Scientist: The target is a methylated-DNA--[protein]-cysteine S-methyltransferase from Planctomycetota, or possibly one domain of it.

Target sequence: MLKSFDTALGHMAFLIDGGEVLALTFGYPTAMAARKALNERLDSSASPRSKTTSDPGEDAYLAEQLEERLSRFAEGEAVDFDDLPISIAGLTKFQRQVIAACRAIPWGETSTYGELADSVGHPGAARAVGSVMSNNRIPLVVPCHRVLASGGRLGGYSAPEGLAMKQRLLEAEQAALQELAQ

Starting minibinder, 71 residues: MMTRRQFREAREHVRRTIENPGIQRILLREIDRAYRRGYSRARSERVIARYVEALLGDEESVERVREIFSQ

The predicted pose of the binder on its target:
Amino acid sequence: MLKSFDTALGHMAFLIDGGEVLALTFGYPTAMAARKALNERLDSSASPRSKTTSDPGEDAYLAEQLEERLSRFAEGEAVDFDDLPISIAGLTKFQRQVIAACRAIPWGETSTYGELADSVGHPGAARAVGSVMSNNRIPLVVPCHRVLASGGRLGGYSAPEGLAMKQRLLEAEQAALQELAQ
Amino acid sequence: MMTRRQFREAREHVRRTIENPGIQRILLREIDRAYRRGYSRARSERVIARYVEALLGDEESVERVREIFSQ
Repeated sequence: MLKSFDTALGHMAFLIDGGEVLALTFGYPTAMAARKALNERLDSSASPRSKTTSDPGEDAYLAEQLEERLSRFAEGEAVDFDDLPISIAGLTKFQRQVIAACRAIPWGETSTYGELADSVGHPGAARAVGSVMSNNRIPLVVPCHRVLASGGRLGGYSAPEGLAMKQRLLEAEQAALQELAQ
Repeated sequence: MMTRRQFREAREHVRRTIENPGIQRILLREIDRAYRRGYSRARSERVIARYVEALLGDEESVERVREIFSQ
């Protein structure tokens, strides 16, 4: 199931298949651009597409949940994606561990490439973690914008606006976190 | 809903069996999150088992999580 829609963070597109989120793009000026970027990511990815069959109602429910949460997230709400199933097909054990560690970073918090590497038992693998993050097919659900370089530097980000989008996401989460604290 | 007993058993299992402190912290955080958010037993088992599989990669650990939530 491929969907595209407009949000406060620009046009988004996602692919759901076999009861799992396979890919997500966001920050595009048009639905066509978001869908084109999604297809290019899937066609050029080292990860294969899911071949698992699923109940059509399961995919429709997941799509409904994902779109609703993405729309709220784009409005600056504290939204959690940790219960949504994502595809890990074609990922190595190291890549799966890094993705899981990244998903565990709470909304409004950050980690570093080195801290993620340490947390999955691979101290010194910060560059390899950075590679996993740069190839993240499912941004926001896998919150790679919350992973920073050492010294508080942003590192990189693959959205159309690049680091400006990463900074925008981090600032929105920090502002909302401060409101919750009072 | 995950019961308080299941919650404590899941945490105790993770603390006792997971040697890597980073992986342990991630798993404890996810167990706490599922409990605080009132996930159903089935959802809690599914989410936590996925983290265990991704972080540890062994069937014995996944099966143990399933056993805790089946009680």

What is the site like?

Colleague: It includes an acidic target loop bearing Asp80, Asp82 and Asp83, a helical surface from Arg96 to Ala104, and the stretch from Asp118 to Gly121. Every binding verdict here, like every structure, is computed rather than measured.

Scientist: Is binding increased, decreased or unchanged by E53R, in binder helix 3?

Colleague: Decreased, by prediction. Neither the starting design nor this charge-reversed variant can be placed reliably on the target, so contacts offer no explanation. The start remains our baseline.

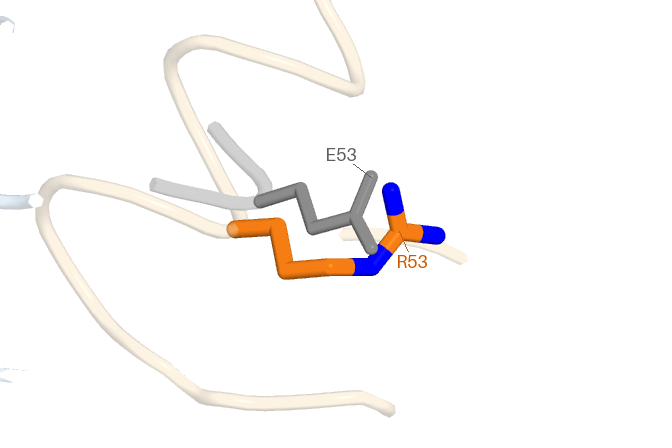
Close-up of E53R, old side chain gray and new orange, with no target residue (blue in other close-ups) near enough to draw. The close-ups each come from a single predicted structure, whose polar contacts are dashed; the text follows the consensus of the predictions, so the two can differ.

Scientist: Does A10L, in helix 1, improve binding?

Colleague: Yes, it is predicted to, and it joins the baseline. The binder now has a defined placement, though its Leu10 makes no consistent target contact. The larger hydrophobic side chain may help the binder's own helices fit together.

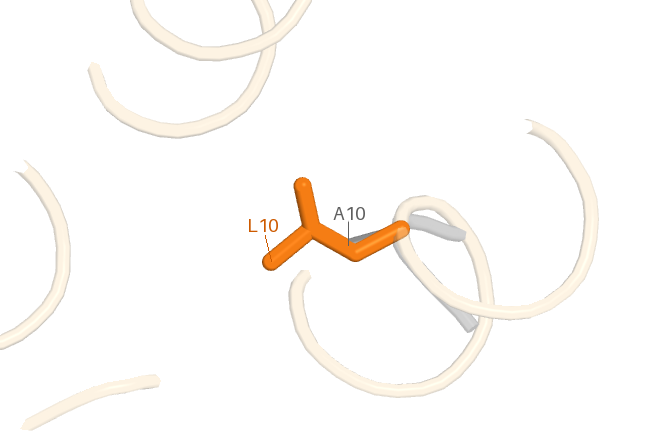
A10L, with no target residue close enough to show.

Scientist: Where would you sort Y51F, in helix 3: stronger binder, weaker binder or no change?

Colleague: A much stronger predicted binder, so it carries forward. Tyr51 lies against target Ala100 and Ala104 and hydrogen-bonds to the backbone of Arg103 and Ala104. Phe51 gives up those bonds and nestles against all three residues plus Asp82. Binder Arg33 gains a hydrogen bond to the Ala104 backbone, while salt bridges to target Asp80 and Asp83 disappear. This alanine-rich patch seems to prefer a ring without a hydroxyl.

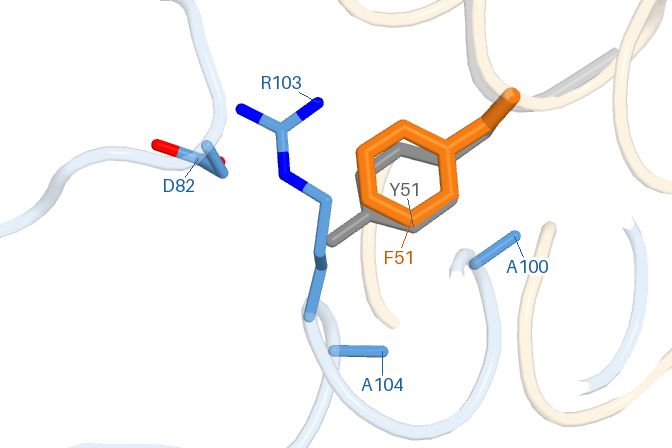
Y51F beside target Asp82, Ala100, Arg103 and Ala104.

Scientist: Summarise what L55P, in helix 3, means for binding.

Colleague: Greatly reduced binding is predicted, so leucine stays. Binder Leu55 rests on target Gln97 and Ala100, with a backbone hydrogen bond to Gln97. Proline leaves no reliable complex, probably because it both removes that packing and disturbs the helix.

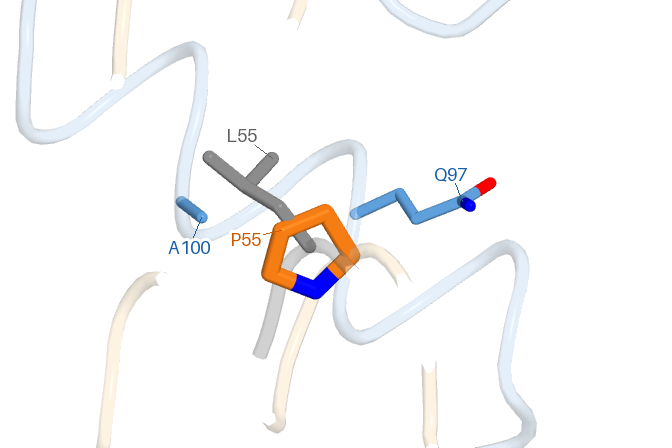
L55P with target Gln97 and Ala100.

Scientist: In what direction, if any, would G22N in helix 2 move binding?

Colleague: Sharply downward in the prediction, and the baseline holds. Binder Gly22 only grazes target Ser119, yet with asparagine the binder's placement becomes uncertain. There may be too little room for that side chain.

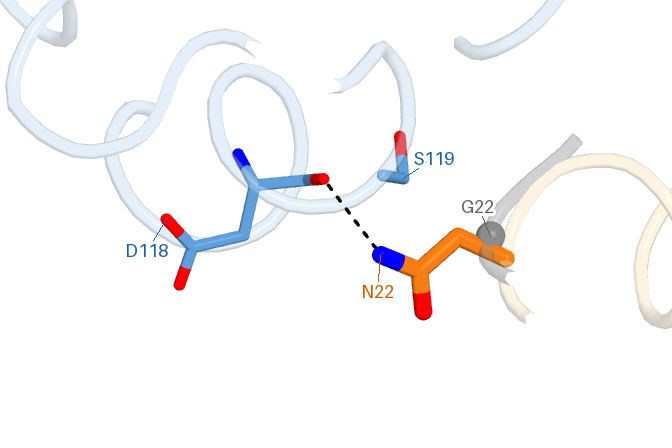
G22N near target Asp118 and Ser119.

Scientist: Do R37P in helix 2 and L55Q in helix 3 make a better binder?

Colleague: No, a far worse one is expected, and both are dropped. The baseline has a salt bridge from Arg37 to target Asp80 and Leu55 against target Gln97 and Ala100; the variant has no dependable arrangement. Helix strain from proline or a polar replacement for leucine could be responsible.

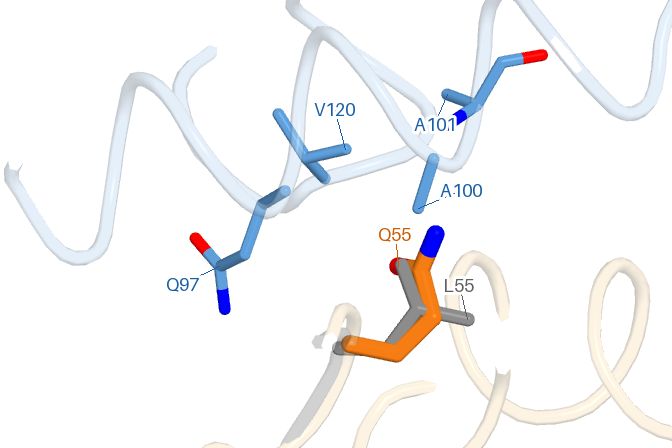
L55Q overlaid on the earlier design's pose, with target Gln97, Ala100, Ala101 and Val120.

Scientist: Classify R50K with A54E, both in helix 3: increased, decreased or unchanged binding?

Colleague: Greatly decreased, as computed, so neither is kept. Binder Arg50 leans on target Pro85 and hydrogen-bonds to the Asp83 backbone, while binder Ala54 skims target Arg96, Gln97 and Ala100. No convincing complex remains. Lysine may not reproduce arginine's contacts, or glutamate may crowd the target helix.

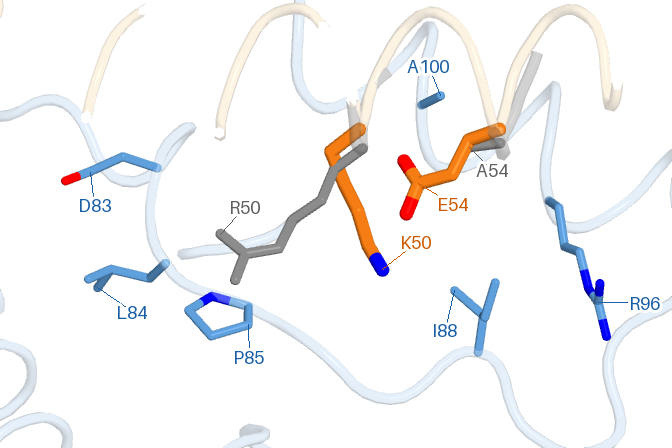
R50K and A54E with target Asp83, Leu84, Pro85, Ile88, Arg96 and Ala100.

Scientist: Does I26V, in helix 2, improve binding?

Colleague: No, it makes predicted binding worse, and Ile26 stays. Both side chains touch target Ala101, but valine is a carbon smaller and presumably fills the space less well. New contacts elsewhere, including a salt bridge from binder Arg33 to target Asp80, apparently do not compensate.

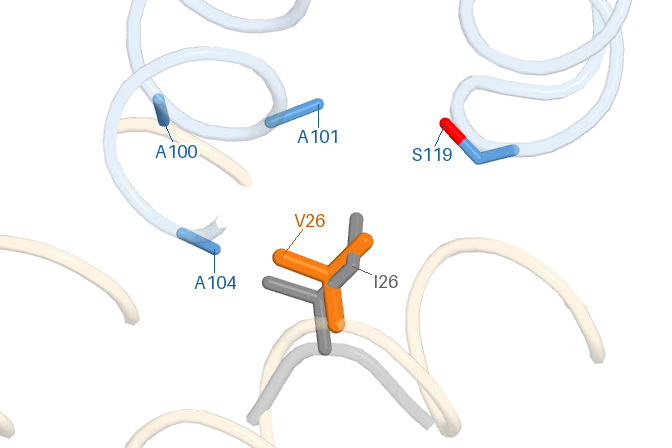
I26V with target Ala100, Ala101, Ala104 and Ser119.

Scientist: Stronger, weaker or no change for the loop substitution Y39F together with F51Y?

Colleague: Much weaker, the prediction says, so the baseline stands. Binder Tyr39 hydrogen-bonds to target Asp82, whereas Phe39 merely brushes Asp80. Binder Tyr51 recovers its earlier hydrogen bonds but loses contact with Asp82, and Arg33 swaps the target's Ala104 backbone for Asp80. The Y51F step suggests the reversal hurts; the share belonging to Y39F is unknown.

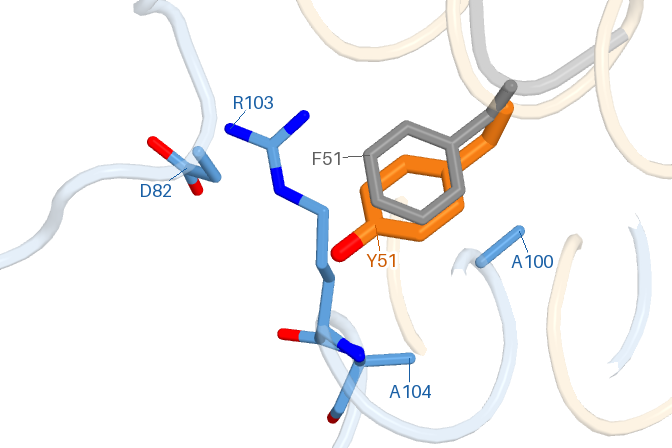
F51Y beside target Asp82, Ala100, Arg103 and Ala104.

Scientist: What is the binding consequence of R50N, in helix 3?

Colleague: Enhanced binding is predicted, giving a new baseline. Asn50 hydrogen-bonds to the backbone of target Asp82, replacing arginine's contacts with Asp83 and Pro85. Binder Arg33, Arg43 and Arg46 gain salt bridges to target Asp80, Asp82 and Asp83 respectively, although Arg33 releases Ala104 and Phe51 leaves Asp82. The shorter side chain may let those arginines settle against the acidic loop.

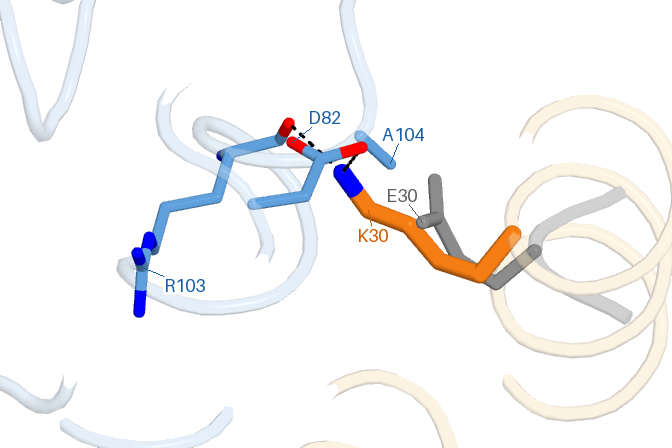
E30K with target Asp82, Arg103 and Ala104.

Scientist: One step comes before R50N, on the baseline that still has Arg50. Which way do I23D and E30K, in helix 2, move binding there?

Colleague: Steeply downward, as modelled, so R50N is made without them. Binder Ile23 shares a backbone-to-backbone hydrogen bond with target Ser119, and binder Glu30 sits against target Ala104, near the like-charged Asp82. Lysine might ease that repulsion, yet the pair leaves no trustworthy placement. Putting a charge at hydrophobic position 23 is a plausible but unisolated cause.

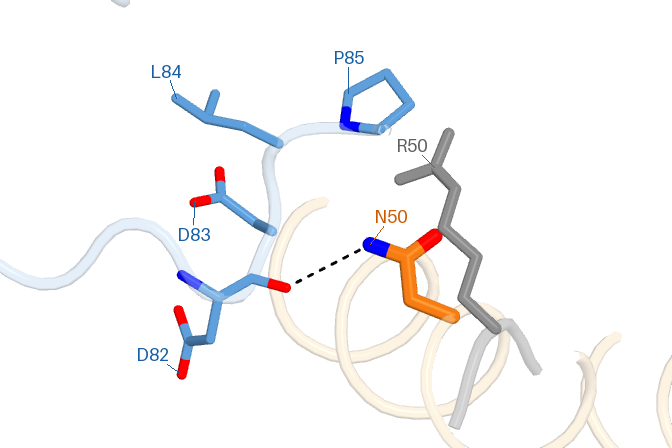
R50N with target Asp82, Asp83, Leu84 and Pro85.

Scientist: On the Asn50 baseline, does the loop substitution G57W make a better binder?

Colleague: No, a far worse one by prediction, so glycine stays. Trp57 lies against target Arg96, which Gly57 hardly reaches, and binder Phe51 regains target Asp82. However, binder Arg33 loses its salt bridge to Asp80, and Arg43 and Asn50 lose their bonds to Asp82. The bulky ring may shift the binder along the acidic loop.

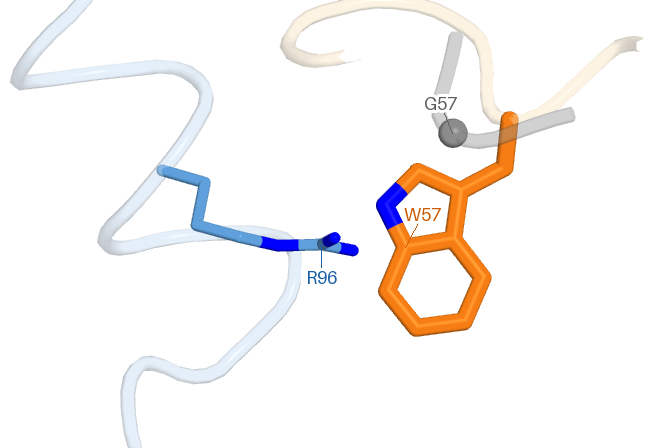
G57W next to target Arg96.

Scientist: Is binding increased, decreased or unchanged with R25K in helix 2 and R46A in helix 3?

Colleague: Increased in the prediction, and both carry forward. Binder position 25 has no lasting target contact either way. Ala46 replaces a salt bridge to target Asp83 with simple packing. Binder Arg43 trades its bridge to Asp83 for one to Asp80, Asn50 gains a hydrogen bond to the target's Leu84 backbone, and Tyr39 loses its bond to Asp82. Alanine may allow a closer fit, but neither substitution is tested alone.

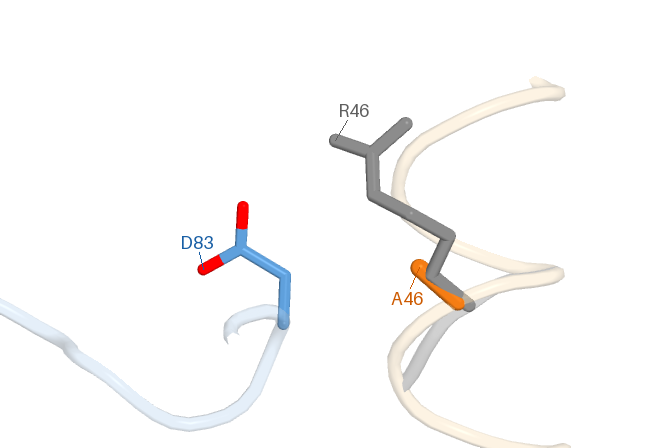
R46A next to target Asp83.

Scientist: Do I26K in helix 2 and V47S in helix 3 improve binding?

Colleague: No, computed binding is much worse, and both are discarded. Binder Ile26 covers target Ala101, and binder Val47 fits against target Asp82 and Asp83. With charged and polar replacements, no clear complex emerges, suggesting that at least one position needs its hydrophobic side chain.

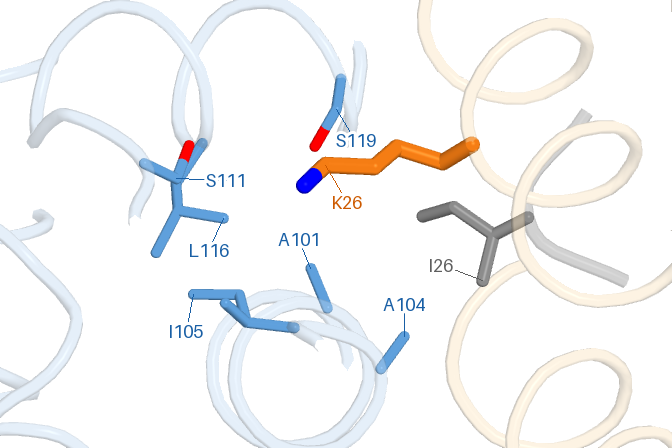
I26K with target Ala101, Ala104, Ile105, Ser111, Leu116 and Ser119.

Scientist: Summarise the effect of the loop substitutions I18T and N20Q.

Colleague: Enhanced predicted binding, so both are kept. Neither Ile18 nor Thr18 engages the target consistently. Binder Asn20 hydrogen-bonds to the backbone of target Val120, whereas the longer Gln20 rests on Gly121. That exchange does not clearly explain the gain.

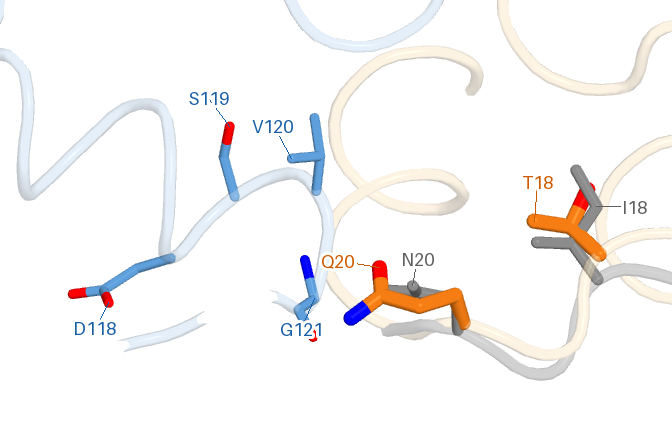
I18T and N20Q with target Asp118, Ser119, Val120 and Gly121.

Scientist: Which design is best overall?

Colleague: The one combining A10L, I18T, N20Q, R25K, R46A, R50N and Y51F. It has a confidently modelled interface and far better predicted binding than the start.

Its sequence: MMTRRQFRELREHVRRTTEQPGIQKILLREIDRAYRRGYSRARSEAVIANFVEALLGDEESVERVREIFSQ

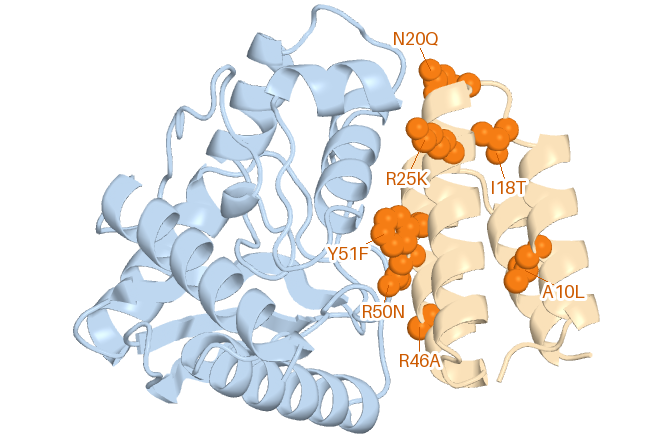
The final complex, target pale blue and binder pale orange, with side chains that differ from the start as orange spheres.

Scientist: What does this target want from a binder?

Colleague: The predictions favor hydrophobic side chains along the target helix: binder Phe51 against Ala100, Arg103 and Ala104, Leu55 against Gln97 and Ala100, and Ile26 against Ala101. Binder Ile23 also touches target Gln97 while pairing backbones with Ser119.

At the target's acidic loop, they favor binder Arg43 bridging Asp80 and Asp82, a short polar Asn50 bonding to the backbone, and compact Ala46 and Val47 alongside. Salt bridges alone are a poor guide, since some favorable steps give them up.

They disfavor tyrosine at binder position 51, valine at 26, proline at 55, and the larger replacements tried for Gly22 and Gly57. Polar or charged residues at the hydrophobic contacts also look best avoided, though that evidence comes only from paired substitutions.